The target is a hemerythrin-like domain-containing protein from Penicillium.

Target sequence: MNRITHTISADHRDLAQCYHRIIDATDENGQTCHQNQFTWQLARHLVGEEVVLFPAMEKYIRDDPVIDEEQQDFHPHPHQQIKEKLEIFQDLHCSDPRFVPTITDLMDDLAVHIHTEETLDLVKLESAITAEESDRLARSFCRTKWFAPTRAHPSMPDRPPYATAAALITAPLDRLKDLFCWWPDPDLYLGPEQEE

Starting minibinder sequence: GPFDKLKELITKIFKAVDKWVSEDISEEERDKTFDEYLKLMIELDEAIEKLKEAGKFNNENKEEFLKMYKEVIDEYKKLMDKIKRLAQ

Computed backbone of the complex, before any changes:
Amino acid sequence: MNRITHTISADHRDLAQCYHRIIDATDENGQTCHQNQFTWQLARHLVGEEVVLFPAMEKYIRDDPVIDEEQQDFHPHPHQQIKEKLEIFQDLHCSDPRFVPTITDLMDDLAVHIHTEETLDLVKLESAITAEESDRLARSFCRTKWFAPTRAHPSMPDRPPYATAAALITAPLDRLKDLFCWWPDPDLYLGPEQEE
Amino acid sequence: GPFDKLKELITKIFKAVDKWVSEDISEEERDKTFDEYLKLMIELDEAIEKLKEAGKFNNENKEEFLKMYKEVIDEYKKLMDKIKRLAQ
């Protein structure tokens, strides 16, 4: 059985690794490749959290009699600033002087989000749910990422069921956009590695 | 054109989501419609892979791809506007 906290945390480690690859890349093709991979991973991760994780936190943390009343007040993490910065970053060419400052500023926000989520919110959620429910959430999160948009769309609805519908129609559009990483030179692919 | 299958699949995907988000849809029909969506997305990924293998994403086909993409954007905007209105 998988646990939702392990699934979410694995994504966070992958995002941090991809960020470091952007910073450490020594040529433009590497910078662009890792930029596209980071965008693909983060965009999908954020939608998975909005559609699956945040509703679960609202449901199980608020209603758990074991969690004391002061800790039952949960507010969704603000993804909006992260999504807005990702929207800017995803369209920057790596030679743009804003390239590194933008991703660094985004990661400062993302790091705070990750820390709070892993050390507080996920701990509260896992204490409020059974192993079976945690596994169900993990499977649902992974399924949602399979269909999630692969680029940032800050104006998209972020609450079910409308967030789900918006994600479902945006995913095929983003599939076509991702082909542009392939298009200028069919022998040079700079887009993300996709999971099966 | 070489991209007609992609356009066809995406139009079907949009129709499935339009039905899925309908206020009058039963839970049983909603589940069936989501299964249809999953099937269509798999077919879309397979169609893209076949076009990559056939070398169809090239400069000779670029204008035809952009024309198809523009049509998809027009359909997308109409449906996204509907979804946003429902979310209000």
């Amino acid at each position: 059985m998988n646990r939702i906290t392990h699934t979410i945390s694995a994504d966070h480690r992958d995002l941090a690794q991809c960020y470091h690859r952007i910073i450490d890349a020594t040529d433009e093709n590497g910078q662009t490749c890792h930029q596209n991979q980071f965008t693909w991973q983060l965009a999908r991760h954020l939608v998975g959290e909005e559609v699956v994780l945040f509703p679960a936190m609202e449901k199980y943390i608020r209603d758990d009699p074991v969690i004391d009343e002061e800790q039952q007040d949960f507010h969704p993490h603000p993804h909006q600033q992260i999504k807005e910065k990702l929207e800017i970053f995803q369209d920057l060419h790596c030679s743009d002087p804003r390239f590194v400052p933008t991703i660094t500023d985004l990661m400062d926000d993302l790091a705070v989000h990750i820390h709070t989520e892993e050390t507080l919110d996920l701990v509260k959620l896992e204490s409020a749910i059974t192993a079976e429910e945690s596994d169900r959430l993990a499977r649902s999160f992974c399924r949602t990422k399979w269909f999630a948009p692969t680029r940032a769309h800050p104006s998209m609805p972020d609450r079910p069921p409308y967030a789900t519908a918006a994600a479902l129609i945006t995913a095929p559009l983003d599939r076509l956009k991702d082909l542009f990483c392939w298009w200028p030179d069919p022998d040079l692919y700079l887009g993300p590695e996709q999971e099966e | 054109g070489p991209f007609d299958k992609l356009k066809e699949l995406i139009t079907k995907i949009f129709k499935a989501v339009d039905k899925w988000v309908s206020e009058d849809i039963s839970e049983e029909e909603r589940d069936k419609t989501f299964d249809e969506y999953l099937k269509l997305m798999i077919e879309l990924d397979e169609a893209i892979e076949k076009l990559k293998e056939a070398g169809k994403f090239n400069n000779e086909n670029k204008e035809e791809f952009l024309k198809m993409y523009k049509e998809v954007i027009d359909e997308y905007k109409k449906l996204m506007d509907k979804i946003k209105r429902l979310a209000q």

All structures and effects on binding here are computed predictions, not measurements.

Round 1 makes the edit F57L in a binder loop, where the phenylalanine rests against the target's L179, W182 and W183. Predicted affinity is essentially unchanged, and the starting design remains the reference. Leucine keeps L179 and W183 but lets go of W182, so a smaller hydrophobic side chain seems sufficient.

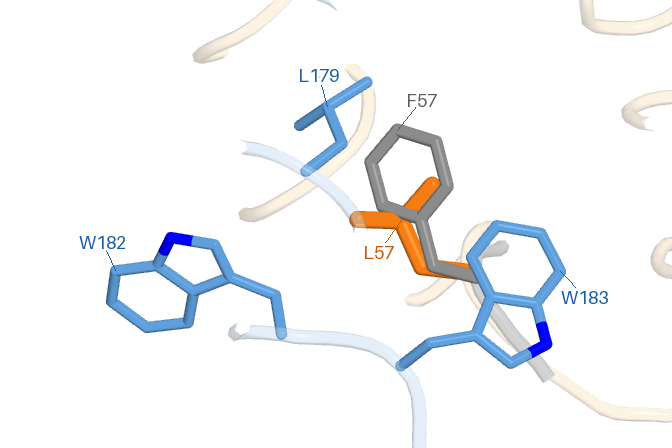
F57L with the target's L179, W182 and W183, showing the old side chain in gray, the new one in orange and target residues in blue. Here and below, any dashes link polar atoms that lie close in one sampled model; the text goes by what most predictions agree on, which may be fewer bonds.

Round 2 tries K62R in binder helix 3, where the lysine lies against the target's W183. The variant ranks level with the reference and is not kept. Arginine makes the same contact, as might be expected of another long, positively charged side chain.

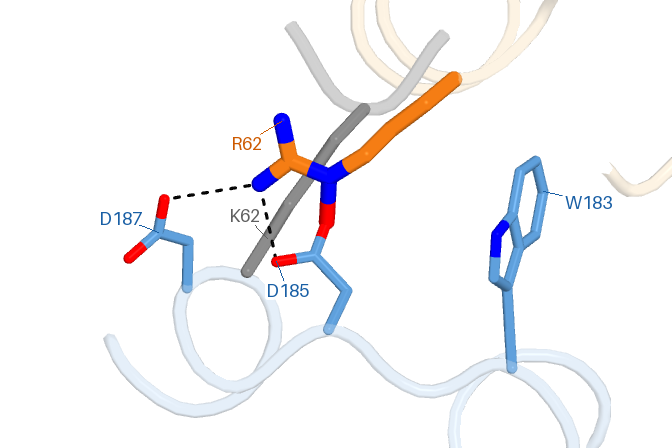
K62R with the target's W183, D185 and D187.

In round 3, F34Y adds a hydroxyl to a helix 2 ring that touches the target's F147 and L168. Predicted binding holds steady, and the reference stays. Tyrosine retains only F147, and the binder's Y69 loses the target's K177; neither loss appears to matter much.

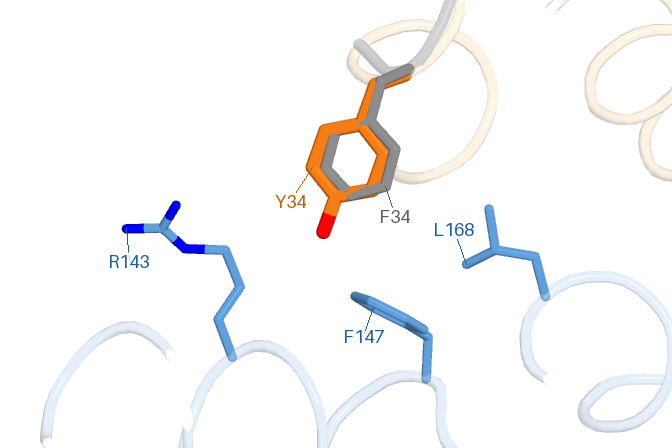
F34Y with the target's R143, F147 and L168.

Round 4 combines E8K/K84L. The binder's E8, in helix 1, has no lasting contact with the target, while K84, in helix 3, meets the target's P157. The pair performs like the reference in silico and is dropped. K8 stays clear of the target, and the binder's Y69 again loses the target's K177. L84 still meets P157, plausibly standing in for the lysine's hydrocarbon stem.

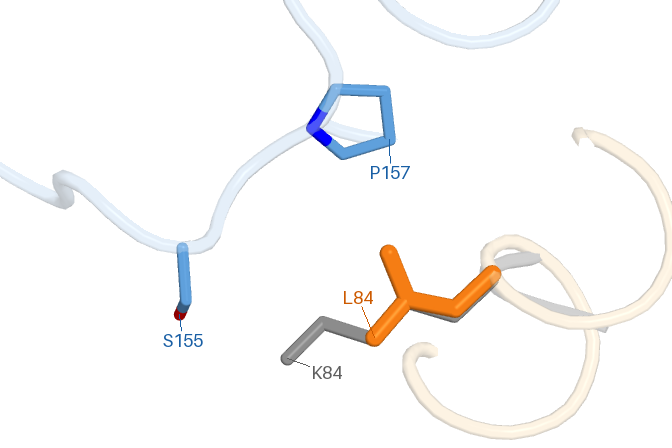
K84L with the target's S155 and P157.

Round 5 introduces L38E in helix 2, replacing a leucine that sits against the target's F147. Predicted affinity stays about the same, so the edit is not adopted. Glutamate gives up F147 and forms a salt bridge with the target's R143, apparently an even trade.

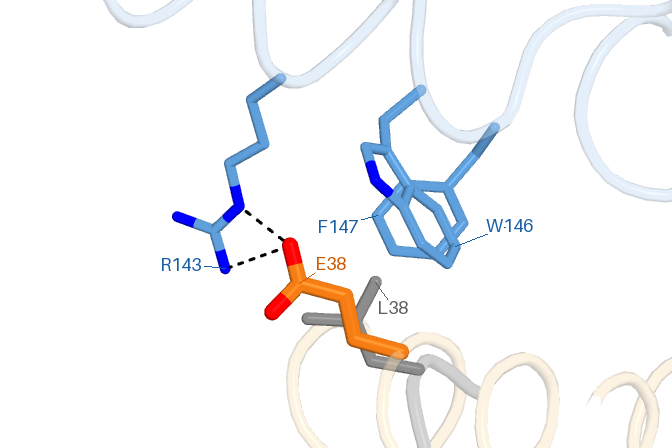
L38E with the target's R143, W146 and F147.

Round 6 tests L79M in helix 3, where the leucine contacts the target's I169. The ranking does not shift, and neither does the reference. Methionine, similarly hydrophobic but more flexible, covers the same residue.

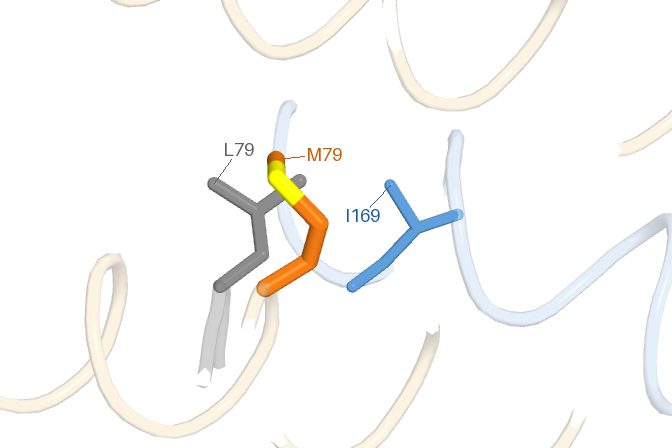
L79M with the target's I169.

In round 7, W20Y replaces a helix 1 tryptophan that spans the target's P161, T164 and A165. The variant is predicted to bind about as well as the reference and is set aside. The smaller ring keeps T164 and A165 but not P161, and the binder's V21 comes away from the target's Y162 and A165. These contacts seem dispensable.

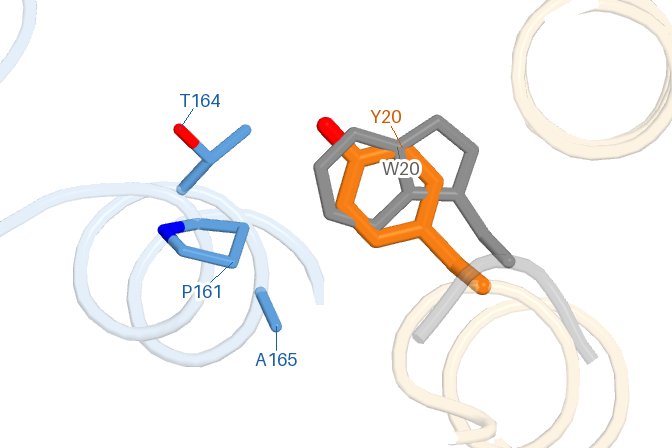
W20Y with the target's P161, T164 and A165.

Round 8 returns to the binder's F34, which touches the target's F147 and L168, with F34I. The design ties with the reference in silico and is not retained. Isoleucine only grazes L168, and the binder's Y69 loses the target's K177. Together with F34Y, this suggests that the phenylalanine contributes little in this background.

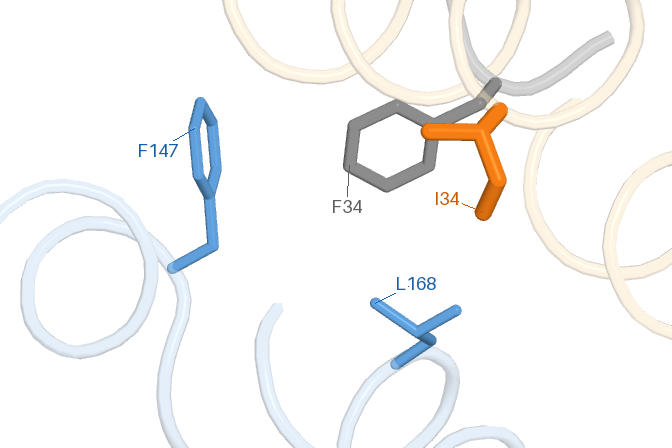
F34I with the target's F147 and L168.

Round 9 pairs W20K/K56R, changing the tryptophan over the target's P161, T164 and A165 and a loop lysine with no stable target contact. The design is predicted to bind more tightly and becomes the reference. K20 just brushes the target's L168, R56 makes no lasting contact, and the binder's V21 loses the target's Y162 and A165. The contacts do not explain the gain, and neither edit is tested alone, so neither can take the credit.

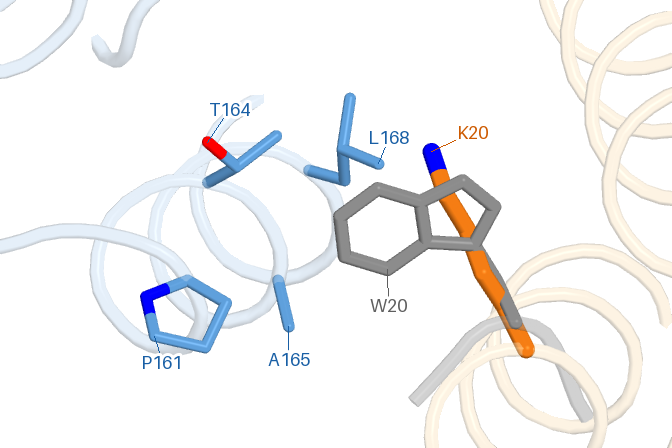
W20K with the target's P161, T164, A165 and L168.

Round 10 makes I25T at a binder loop position that has no steady hold on the target. Predicted affinity is unmoved, and the edit is left out. Threonine does not engage the target either, which probably explains the indifference.

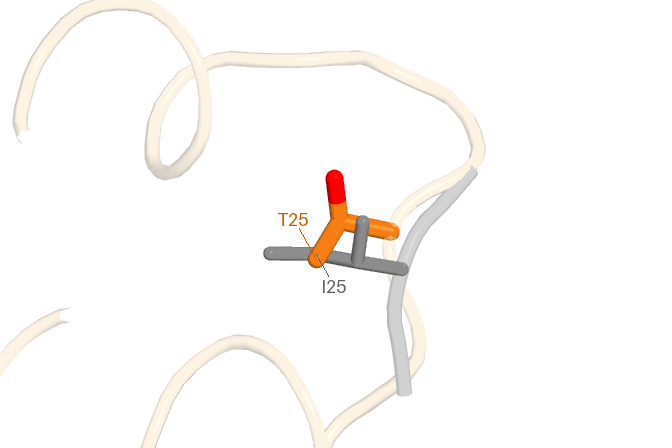
I25T, with no target residue near enough to be drawn.

In round 11, I48F enlarges a helix 2 side chain that touches the target's L179. It outperforms the reference in silico and is carried forward with W20K/K56R. The ring reaches the target's R175 and L176 as well as L179, although the binder's I13 loses the target's P172. The likely benefit is fuller coverage of this largely hydrophobic face of the target helix.

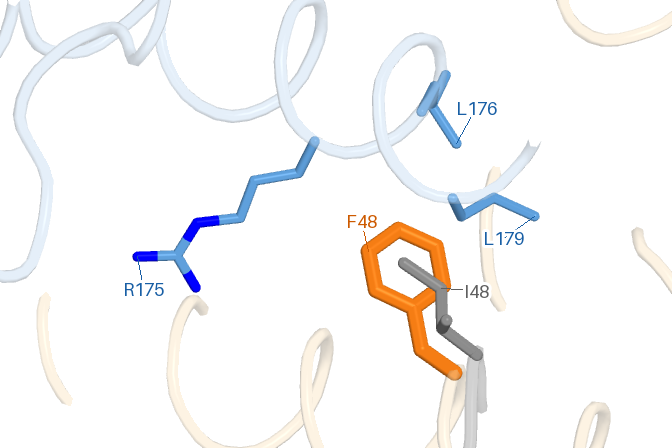
I48F with the target's R175, L176 and L179.

Round 12 tries K62A, shortening the binder lysine that lies along the target's W183. Predicted affinity decreases, and the edit is rejected. Alanine still touches W183, and the binder's I13 regains the target's P172. Since arginine is tolerated here, the loss may reflect the missing length, the missing positive charge or both.

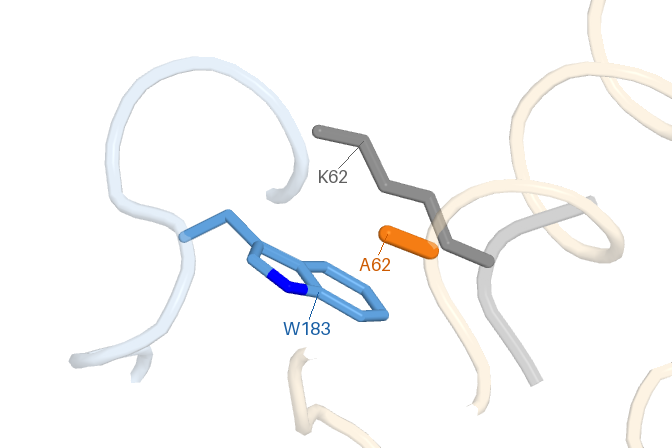
K62A with the target's W183.

Round 13 combines K62L/M80W in helix 3, where the lysine contacts the target's W183 and the methionine contacts its A166 and I169. The design ranks far lower, so the reference stands. L62 adds the target's F180, and W80 adds its S155 and M156. Elsewhere, the binder's I42 gains the target's W146, while the binder's K84 loses the target's P157. More contact is evidently no guarantee: the lost charge or the tryptophan's bulk could be responsible, but the pair does not separate them.

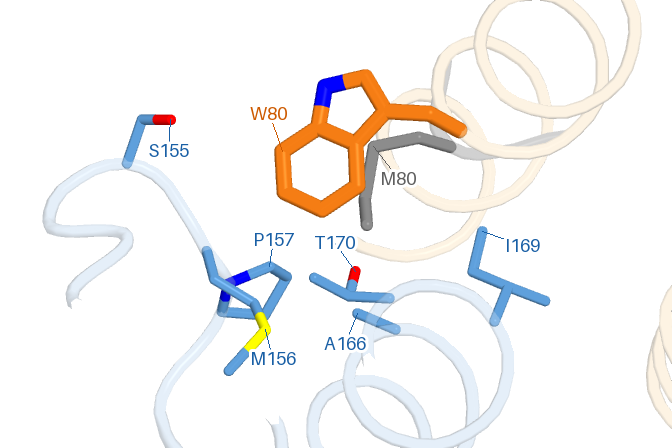
M80W with the target's S155, M156, P157, A166, I169 and T170.

In round 14, Y76F removes the hydroxyl from a helix 3 tyrosine that nestles against the target's I169, T170 and L173 and hydrogen-bonds to T170. The variant is predicted to bind much more weakly and is discarded. Phenylalanine preserves the packing but cannot make the hydrogen bond, which points to that bond as an important anchor.

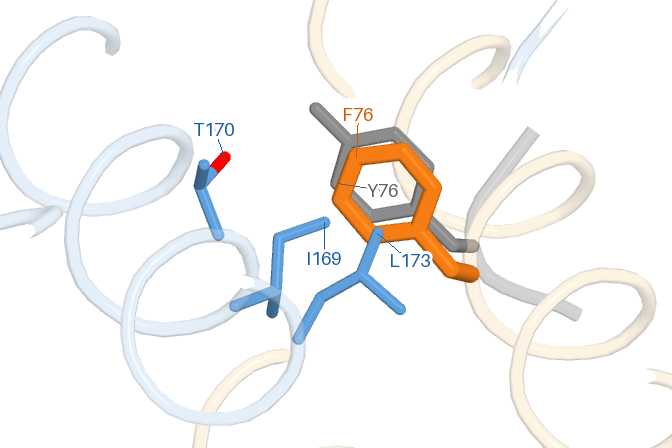
Y76F with the target's I169, T170 and L173.

Round 15 tests L38R at the binder leucine beside the target's F147. It ranks alongside the reference, which stays in place. Arginine keeps the F147 contact, the binder's K52 gains a salt bridge to the target's D187, and the binder's A87 loses the target's P157. With either charge tolerated, position 38 is probably at the forgiving edge of the interface.

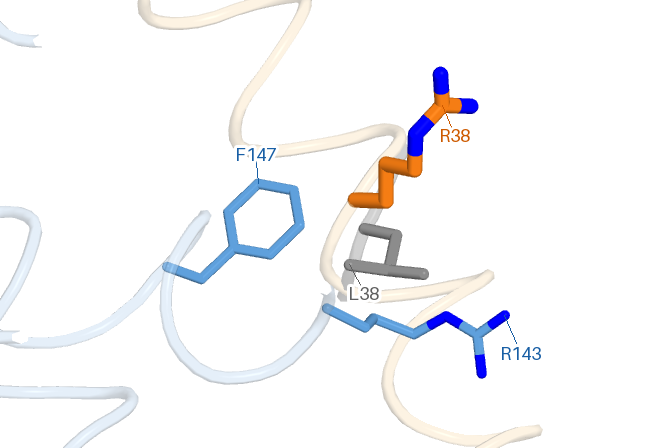
L38R with the target's R143 and F147.

Round 16 makes Y76L, replacing the binder tyrosine that contacts the target's I169, T170 and L173 and hydrogen-bonds to T170. It underperforms by a wide margin in silico and is not kept. Leucine holds I169 and L173 but loses T170 entirely. Contacts shift further along the binder's helix 3: M80 leaves the target's A166, I83 trades Y162 for P157, and K84 trades P157 for M156. The binder's I13 also regains the target's P172. The missing hydrogen bond, shared with Y76F, is the simplest explanation.

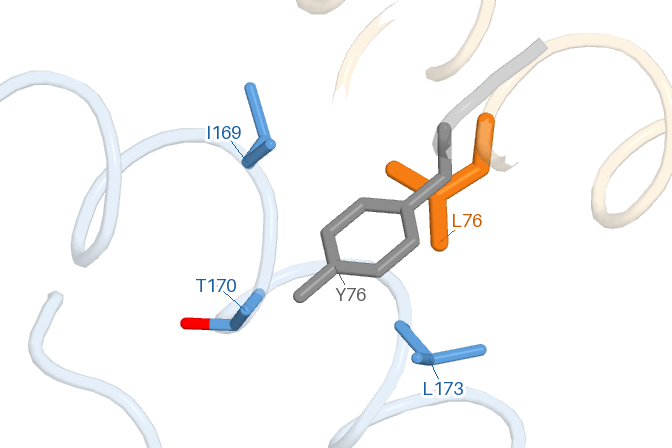
Y76L with the target's I169, T170 and L173.

Round 17 introduces R30F in helix 2, where the arginine has no persistent target contact. Predicted affinity increases, and this design becomes the reference. F30 settles against the target's T164, the binder's I25 reaches the target's P161, and the binder's K52 forms a salt bridge with the target's D187. The binder's Y37 loses both the target's F147 and its hydrogen bond to the backbone of L168. The new packing around T164 and P161 probably outweighs these losses.

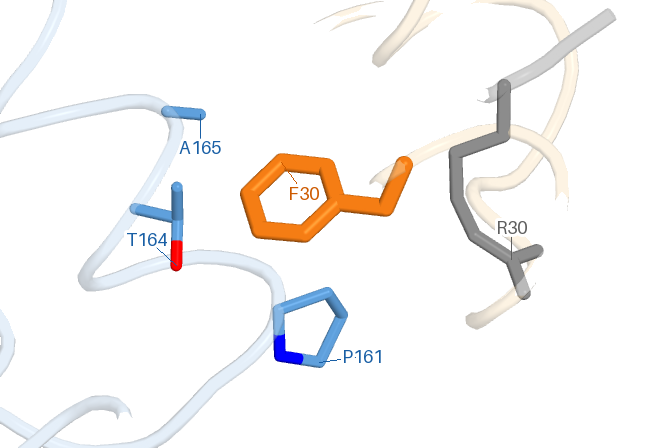
R30F with the target's P161, T164 and A165, with the old binder overlaid on the new pose.

The best design carries W20K/R30F/I48F/K56R. It ranks far higher than the starting design, and its interface is predicted with confidence.

Final sequence: GPFDKLKELITKIFKAVDKKVSEDISEEEFDKTFDEYLKLMIELDEAFEKLKEAGRFNNENKEEFLKMYKEVIDEYKKLMDKIKRLAQ

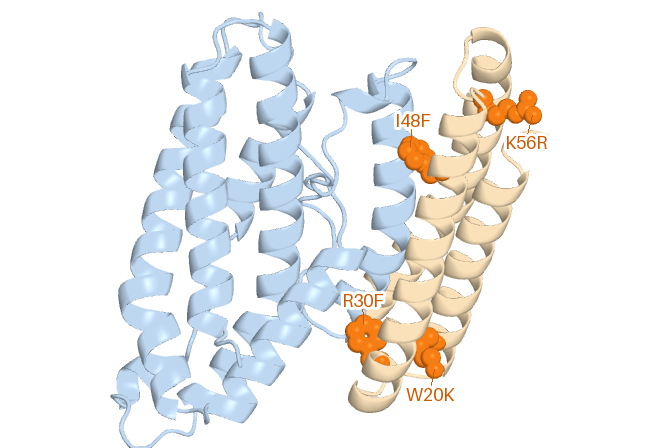
The final complex, with the target in pale blue, the binder in pale orange and the side chains that differ from the start as orange spheres.

The predictions favor a binder that covers the target's hydrophobic stretch from Y162 to W183 with nonpolar side chains. In the final model, the binder's F14, V17, L79, M80 and I83 gather around the target's I169, while I10, F65, M68, Y69 and V72 surround its L176. Most of these are never edited, so their importance is inferred from the structure alone. The same holds for the salt bridges from the binder's D31 and D35 to the target's R143, D45 to R175, and K52 to D187.

The clearest predicted preference is for tyrosine at binder position 76, hydrogen-bonded to the target's T170. Phenylalanine is favored at position 48, against the target's L179, and at position 30, against its T164. Position 62, beside the target's W183, does best with a long, positively charged side chain. W20K/K56R is favored as a pair, for reasons that remain unclear, while binder positions 25, 34, 38, 57 and 79 accept the alternatives tried.

The predictions argue against removing the hydroxyl at position 76, trimming position 62 to alanine, and combining K62L/M80W. They also caution against judging an edit by how much of the target it touches, since added contacts can accompany a large drop in predicted affinity.